# Substitutions in a minibinder against a HIT family hydrolase

The target is a HIT family hydrolase from Bacillaceae: MYQENCPYCNVNADEEQEIVLENETCYFIQKESEQQVLQGSGLIIPKLHKRDVFELSEQEWKDSRDLLLGAKKILDQKFAPDGYSVGWNTGRAGGQSIFHAHLHVIPRFKDEPLTGKGIRYWIKQKENKRK

The starting design is a 63-residue helical minibinder: RRARYLAAFREQAELFSPRAAGSEDGVVYARLLAEYPRETDPREQRRLERELRRLAAPLLVMR

The site on the target has two parts. A strand segment, Glu18 to Glu22, places Ile19, Val20 and Leu21 between two acidic side chains. Beside it, a helix presents Asp66, Leu69, Gly70, Lys73, Ile74 and Gln77.

The binder meets this surface with its first and fourth helices. On the first, Arg4 forms a salt bridge with target Glu18, while Gln12 and Leu15 rest against the target helix. On the fourth, Arg53 and Arg54 pair with target Glu22, Leu60 lies against target Leu21, Lys73 and Ile74, and Val61 touches target Leu69.

Nothing here has been assayed: all structures and effects on binding are a model's predictions. Each mutant is built from, and compared with, the best design so far, called the incumbent.

## R4K/L60V

R4K/L60V is predicted to be deleterious, and the starting design stays. Lysine at binder position 4 preserves the salt bridge with target Glu18. Val60, however, touches only target Gly70, giving up leucine's contacts with Leu21, Lys73 and Ile74 and its backbone hydrogen bond to Lys73. Valine's shorter reach is the likelier cause of the loss.

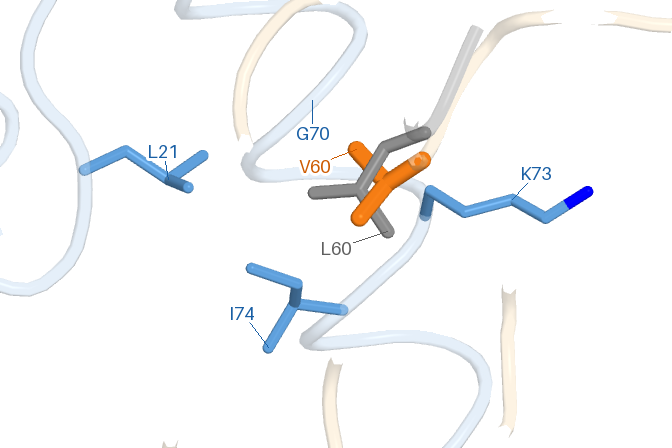
L60V beside target Leu21, Gly70, Lys73 and Ile74, with the old side chain gray, the new one orange and target residues blue. Each close-up shows one of several predicted models, with close polar atoms joined by dashes; some don't hold up in repeat predictions, and the text doesn't count them.

## Y5R/V61I

Y5R/V61I is predicted to stabilize the complex and becomes the incumbent. Where binder Tyr5 only grazes target Glu18, Arg5 lies against it and takes over the salt bridge from binder Arg4. Ile61, one carbon larger than valine, keeps target Leu69 and reaches Asp66, while binder Leu60 gains contact with target Gly70. Either substitution, or both, could supply the benefit.

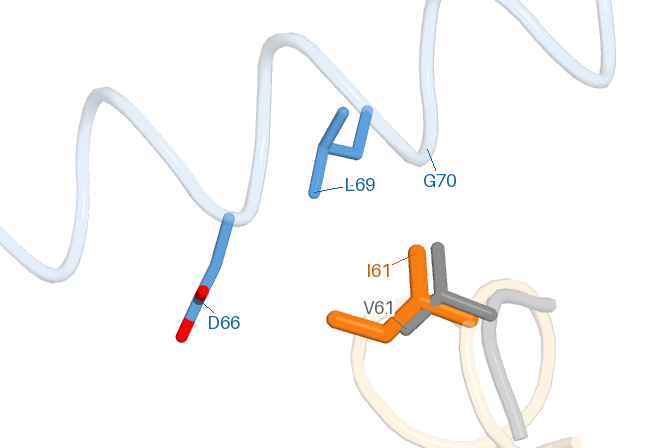
V61I with target Asp66, Leu69 and Gly70.

## R5V/R53Q/R63Q

Predicted binding is much weaker for R5V/R53Q/R63Q, and the model cannot place the binder reliably. In the incumbent, Arg5 and Arg53 pair with target Glu18 and Glu22, whereas Arg63 has no steady partner. Removing the positive charges that face both ends of the acidic strand plausibly explains the result.

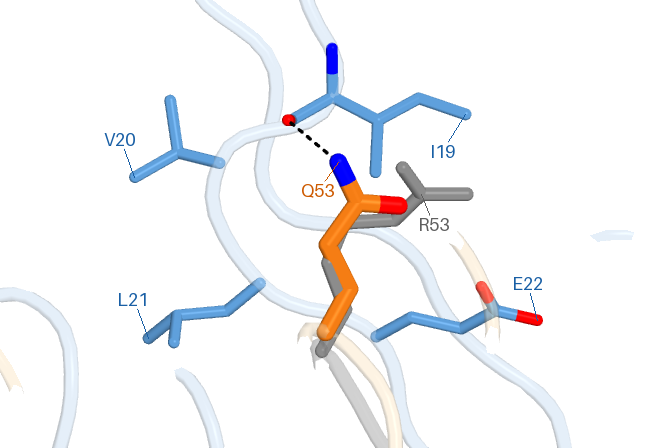
R53Q with target Ile19, Val20, Leu21 and Glu22.

## Q12F/L15Y/L60D

Q12F/L15Y/L60D is predicted to be strongly deleterious, again leaving no dependable bound arrangement. All three original binder residues touch target Ile74. Asp60 is a natural suspect, because burying a carboxylate against target Leu21 and Ile74 would strip it of water, but the bulky rings at binder positions 12 and 15 may also interfere.

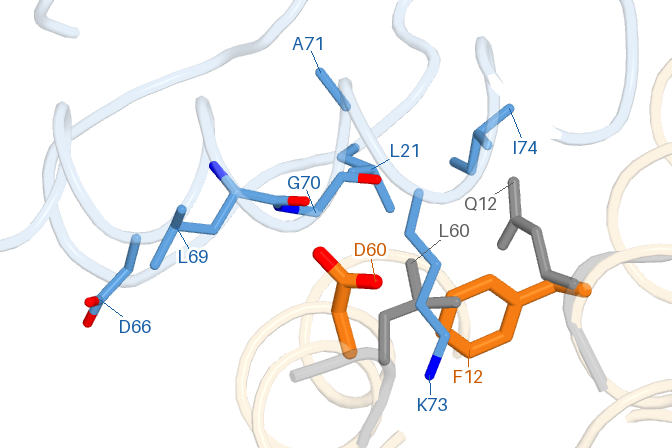
L60D and Q12F laid onto the incumbent's pose, near target Leu21, Gly70, Lys73 and Ile74.

## L6A/Q12H/P58K

With L6A/Q12H/P58K, predicted binding is much stronger, and all three substitutions join Y5R/V61I in the incumbent. The contacts do not explain the gain. Binder His12 touches target Ile74 as glutamine does, positions 6 and 58 make no steady contact before or after, and binder Leu15 even loses its packing against target Lys73.

One possible reason lies within the binder. Proline lacks the amide hydrogen needed for helical hydrogen bonding, so replacing Pro58 may steady the helix that carries Arg53, Leu60 and Ile61.

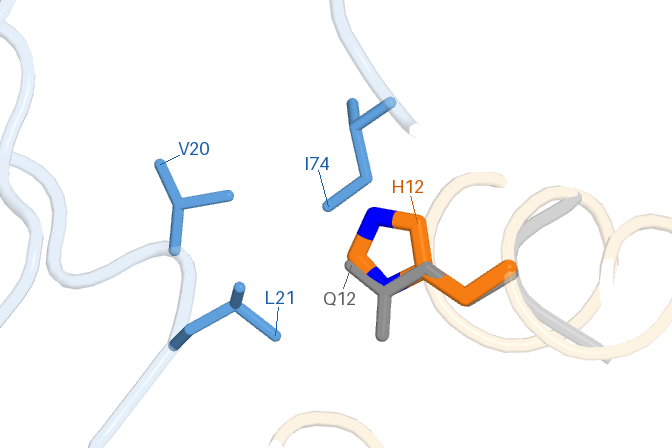
Q12H with target Val20, Leu21 and Ile74.

## A6L/H12Q/I61V

A6L/H12Q/I61V is predicted to destabilize the complex. Of these three reversions, only Val61 visibly changes the interface, keeping target Leu69 but losing Asp66. Binder Gln12 still meets target Ile74, and Leu6 has no steady partner. The pattern suggests that isoleucine's extra reach is useful, without isolating its effect.

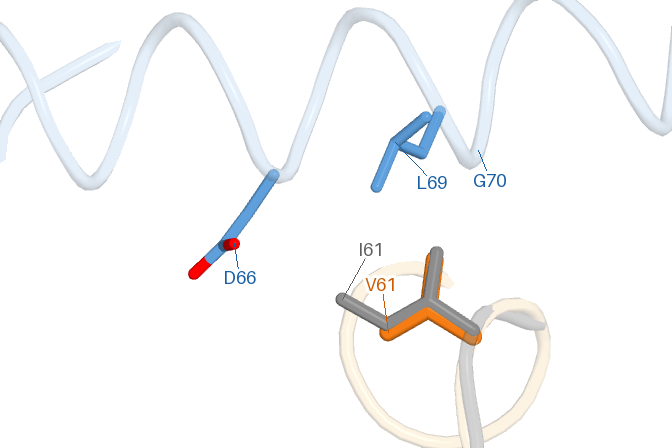
I61V beside target Asp66, Leu69 and Gly70.

## R5Y/H12N

Predicted binding weakens with R5Y/H12N. Binder Tyr5 lies against target Glu18 but has no charge with which to replace arginine's salt bridge. Asn12, smaller than histidine, only brushes target Ile74. Both changes may loosen the hold of the binder's first helix.

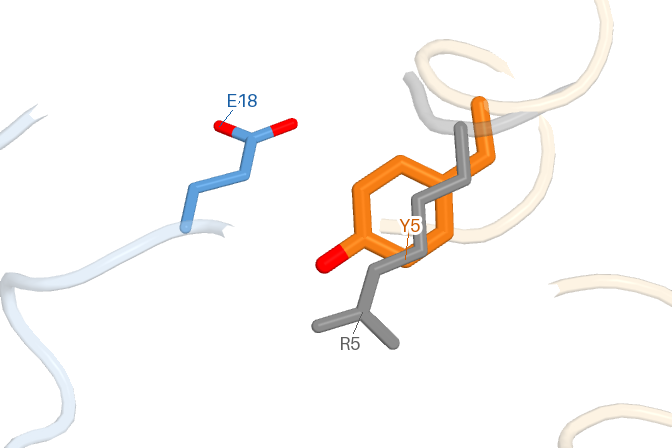
R5Y with target Glu18.

## L15N/R53L

L15N/R53L is predicted to destabilize the complex severely, and the binder's position becomes uncertain. The incumbent's Leu15 covers target Ile74 and Gln77, while its Arg53 runs along the target strand from Ile19 to a salt bridge with Glu22. The mutant puts a polar group at a largely nonpolar contact and an uncharged one beside an acid; either mismatch could be costly.

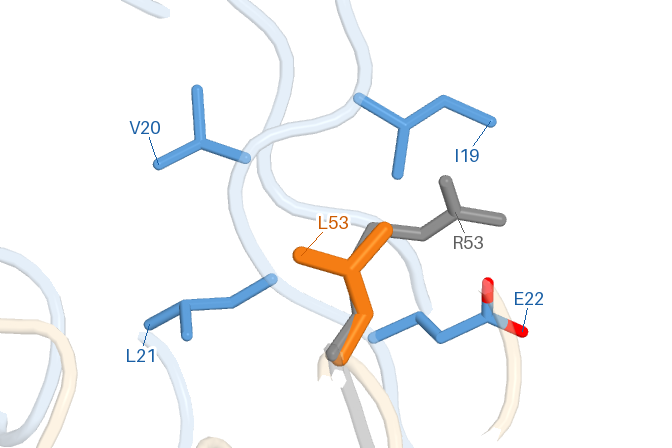
R53L superimposed on the incumbent's pose, with target Ile19 through Glu22.

## R54Y/A57P

R54Y/A57P is predicted to be strongly deleterious. Contacts alone would suggest otherwise: binder Tyr54 keeps target Glu22 and adds Asn23, Pro57 presses on target Leu21 and Leu67, which alanine only skims, and binder Arg53 gains a main-chain hydrogen bond with target Glu22. A proline inside the fourth helix may cost more in backbone strain than these contacts repay.

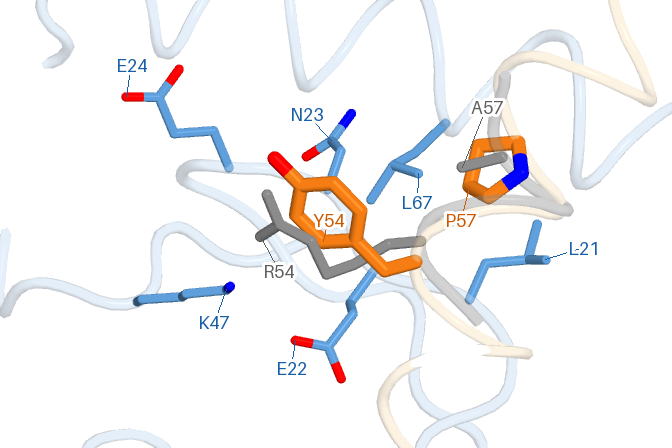
A57P and R54Y near target Leu21, Glu22, Asn23 and Leu67.

## R1K/R5Y/R53K

For R1K/R5Y/R53K, predicted binding is weaker. Binder Lys1 loses a marginal contact with target Glu15, and Tyr5 forfeits the salt bridge to target Glu18. Lys53 follows the target strand from Ile19 to Leu21 and hydrogen bonds to the Ile19 backbone, but no longer pairs with Glu22. Conserving a charge does not necessarily conserve its interaction.

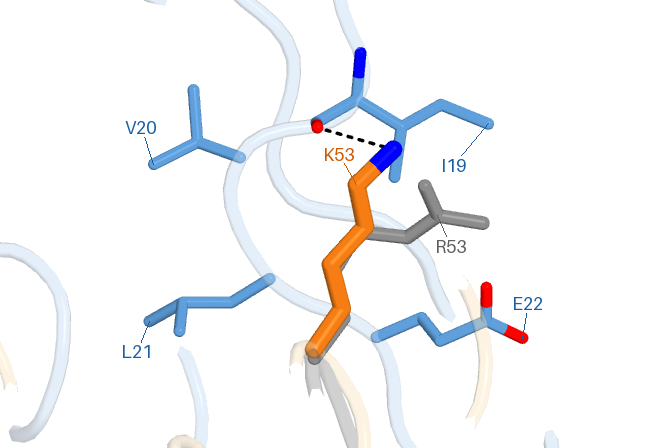
R53K along target Ile19 through Glu22.

## R5N/I61K

R5N/I61K is predicted to destabilize the complex greatly. Binder Lys61 forms a salt bridge with target Asp66 but abandons Leu69, and Asn5 scarcely reaches target Glu18. Meanwhile, the bridge to target Glu22 passes from binder Arg53 to Arg54. The new ion pair apparently cannot compensate for the lost nonpolar contact and the missing Arg5 bridge.

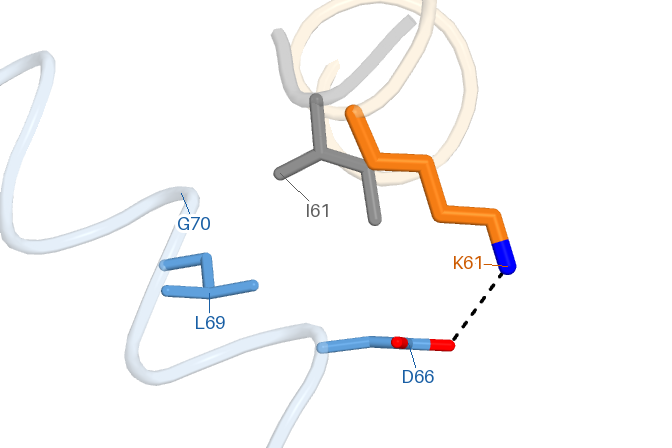
I61K with target Asp66, Leu69 and Gly70.

## R5M/L15D/R50P

Predicted binding falls sharply with R5M/L15D/R50P. Binder Met5 touches target Glu18, leaving the salt bridge to binder Arg4. Asp15 contacts target Lys73 and Gln77 but loses the nonpolar Ile74. Pro50, like the arginine it replaces, hardly meets target Glu22, so any harm it does may come from distorting the fourth helix.

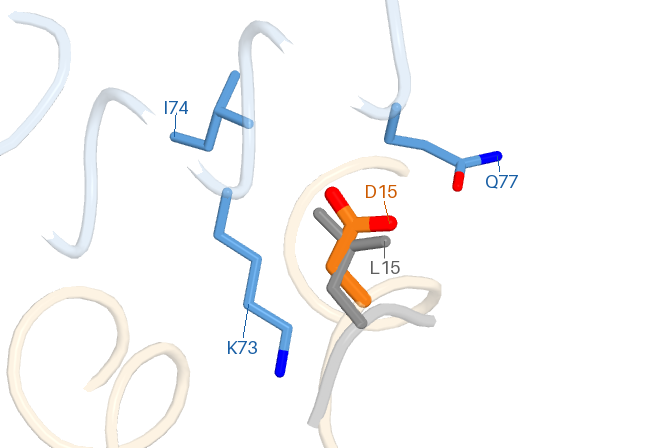
L15D with target Lys73, Ile74 and Gln77.

## L15Y/R53N/L60I

L15Y/R53N/L60I is predicted to be highly deleterious, with no trustworthy placement of the binder. The original residues together engage both the target's strand and its helix. Asn53 lacks arginine's length and charge, Tyr15 adds bulk, and Ile60 branches closer to the backbone than leucine does. Their separate contributions cannot be resolved.

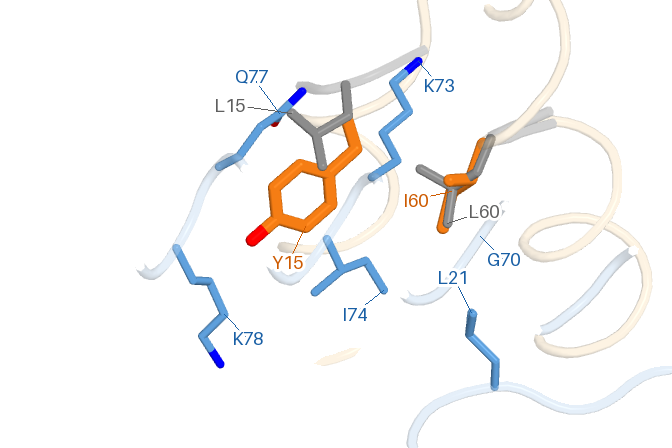
L60I and L15Y near target Leu21, Lys73, Ile74 and Gln77.

## L15W/A57G/I61V

L15W/A57G/I61V gives weaker predicted binding. Binder Trp15 keeps target Ile74 and Gln77 and extends to Lys78, but the fourth helix loses ground. Val61 no longer reaches target Asp66, Gly57 retains only a faint contact with target Leu21, and binder Leu60 loses both target Gly70 and its hydrogen bond to Lys73. Glycine's flexibility may add to this loosening.

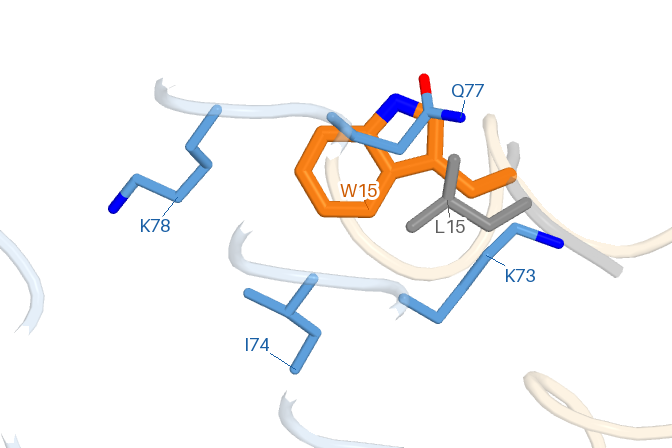
L15W with target Lys73, Ile74, Gln77 and Lys78.

## R54I/L60Y

A large destabilization is predicted for R54I/L60Y, and the contacts explain little of it. Binder Ile54 still touches target Glu22, Tyr60 keeps all of leucine's partners, and binder Arg1 gains polar interactions with target Glu15 and Glu18. Binder Leu15 does lose target Ile74, which hints that the larger ring at position 60 may disturb the neighboring fit.

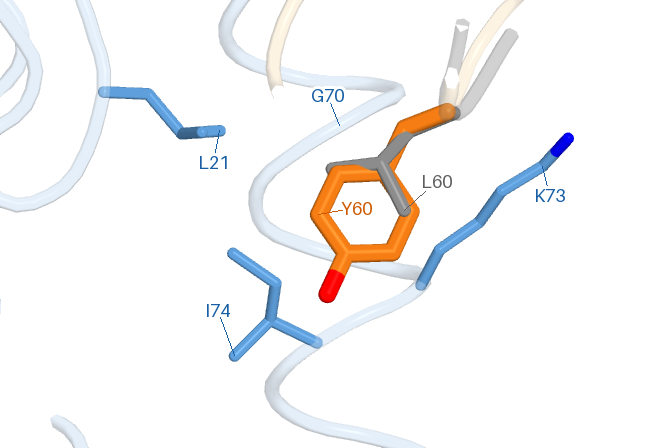
L60Y with target Leu21, Gly70, Lys73 and Ile74.

## R53N/R54K

R53N/R54K is predicted to be deleterious. Binder Asn53 hydrogen bonds to the backbone of target Ile19 and touches Val20 and Leu21, but loses Glu22. Lys54 keeps its contact with that glutamate, and binder Arg50 supplies a replacement salt bridge. This brings Arg50 close to target Lys47, where repulsion may make the exchange a poor one.

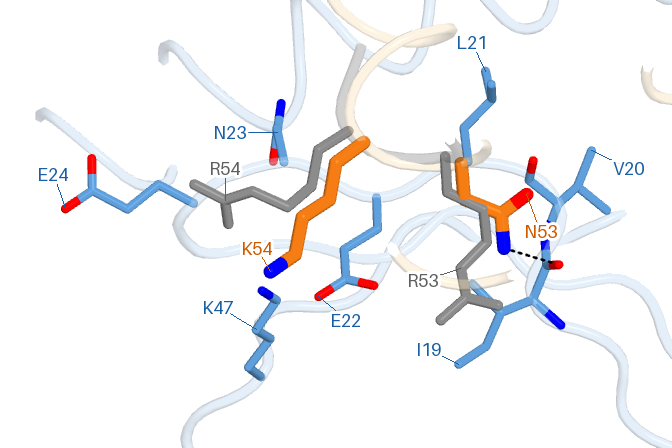
R53N and R54K with target Ile19 through Glu24 and Lys47.

## H12Y/E35Q

H12Y/E35Q is predicted to be roughly neutral, so the incumbent stays. Binder Tyr12 meets target Ile74 as histidine does, and position 35 makes no steady contact in either form. Binder Arg54 gains a salt bridge with target Glu22 while Leu15 loses target Ile74, changes that may offset each other.

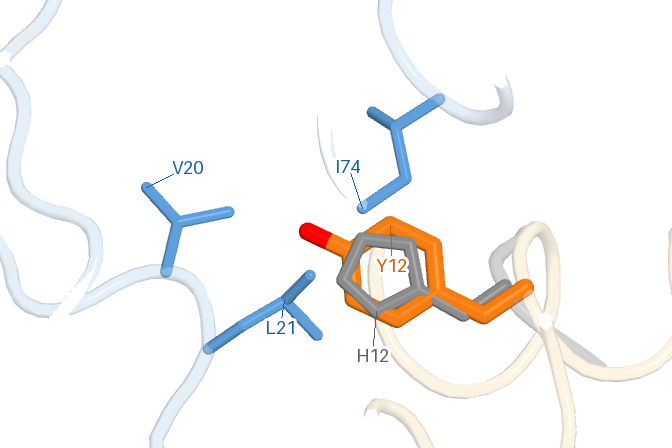
H12Y beside target Val20, Leu21 and Ile74.

## R5F/R50Y/R53N

Predicted binding is far weaker for R5F/R50Y/R53N. Binder Phe5 and Tyr50 rest against target Glu18 and Glu22, respectively, but neither can balance a negative charge. Binder Arg4 restores a bridge to target Glu18, yet Asn53 keeps only target Leu21 from arginine's stretch of strand. Removing three arginines opposite this acidic segment probably accounts for the decline.

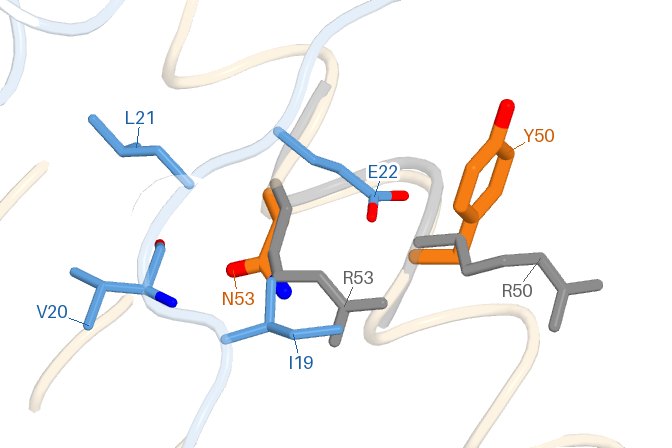
R53N and R50Y with target Ile19 through Glu22.

## Y5R/L6A/Q12H/P58K/V61I

The best design overall combines Y5R/V61I with L6A/Q12H/P58K. Its interface is modelled with confidence, and its predicted binding is much stronger than that of the starting design.

Its sequence is: RRARRAAAFREHAELFSPRAAGSEDGVVYARLLAEYPRETDPREQRRLERELRRLAAKLLIMR

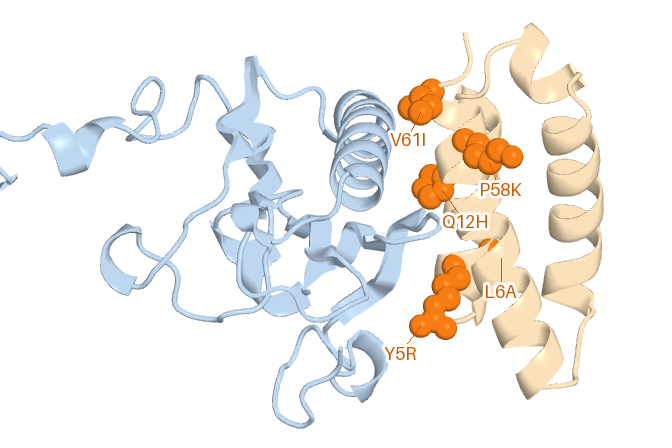
The final complex, with the target pale blue, the binder pale orange and side chains that differ from the start as orange spheres.

## What the predictions favor

Every mutant carries several substitutions, so preferences at single positions remain inferences. Along the target strand, the predictions favor arginine at binder positions 5 and 53. Arg5 pairs with target Glu18, and Arg53 lies along target Ile19 to Leu21 while pairing with Glu22, which binder Arg54 also touches. Length and charge both seem to matter, and even lysine at 53 misses the salt bridge.

Against the target helix, the predictions favor medium-sized aliphatic side chains: Leu15 at target Ile74 and Gln77, Leu60 among target Leu21, Gly70, Lys73 and Ile74, and Ile61 across target Asp66 and Leu69. Binder position 12 covers target Ile74 with histidine and appears to tolerate tyrosine.

The changes to avoid, on these predictions, are removing Arg5 or Arg53, placing charges at binder positions 15, 60 or 61, reshaping Leu60, and putting proline into the fourth helix. An added contact seems worth little if it disturbs this packing or the helix that supports it.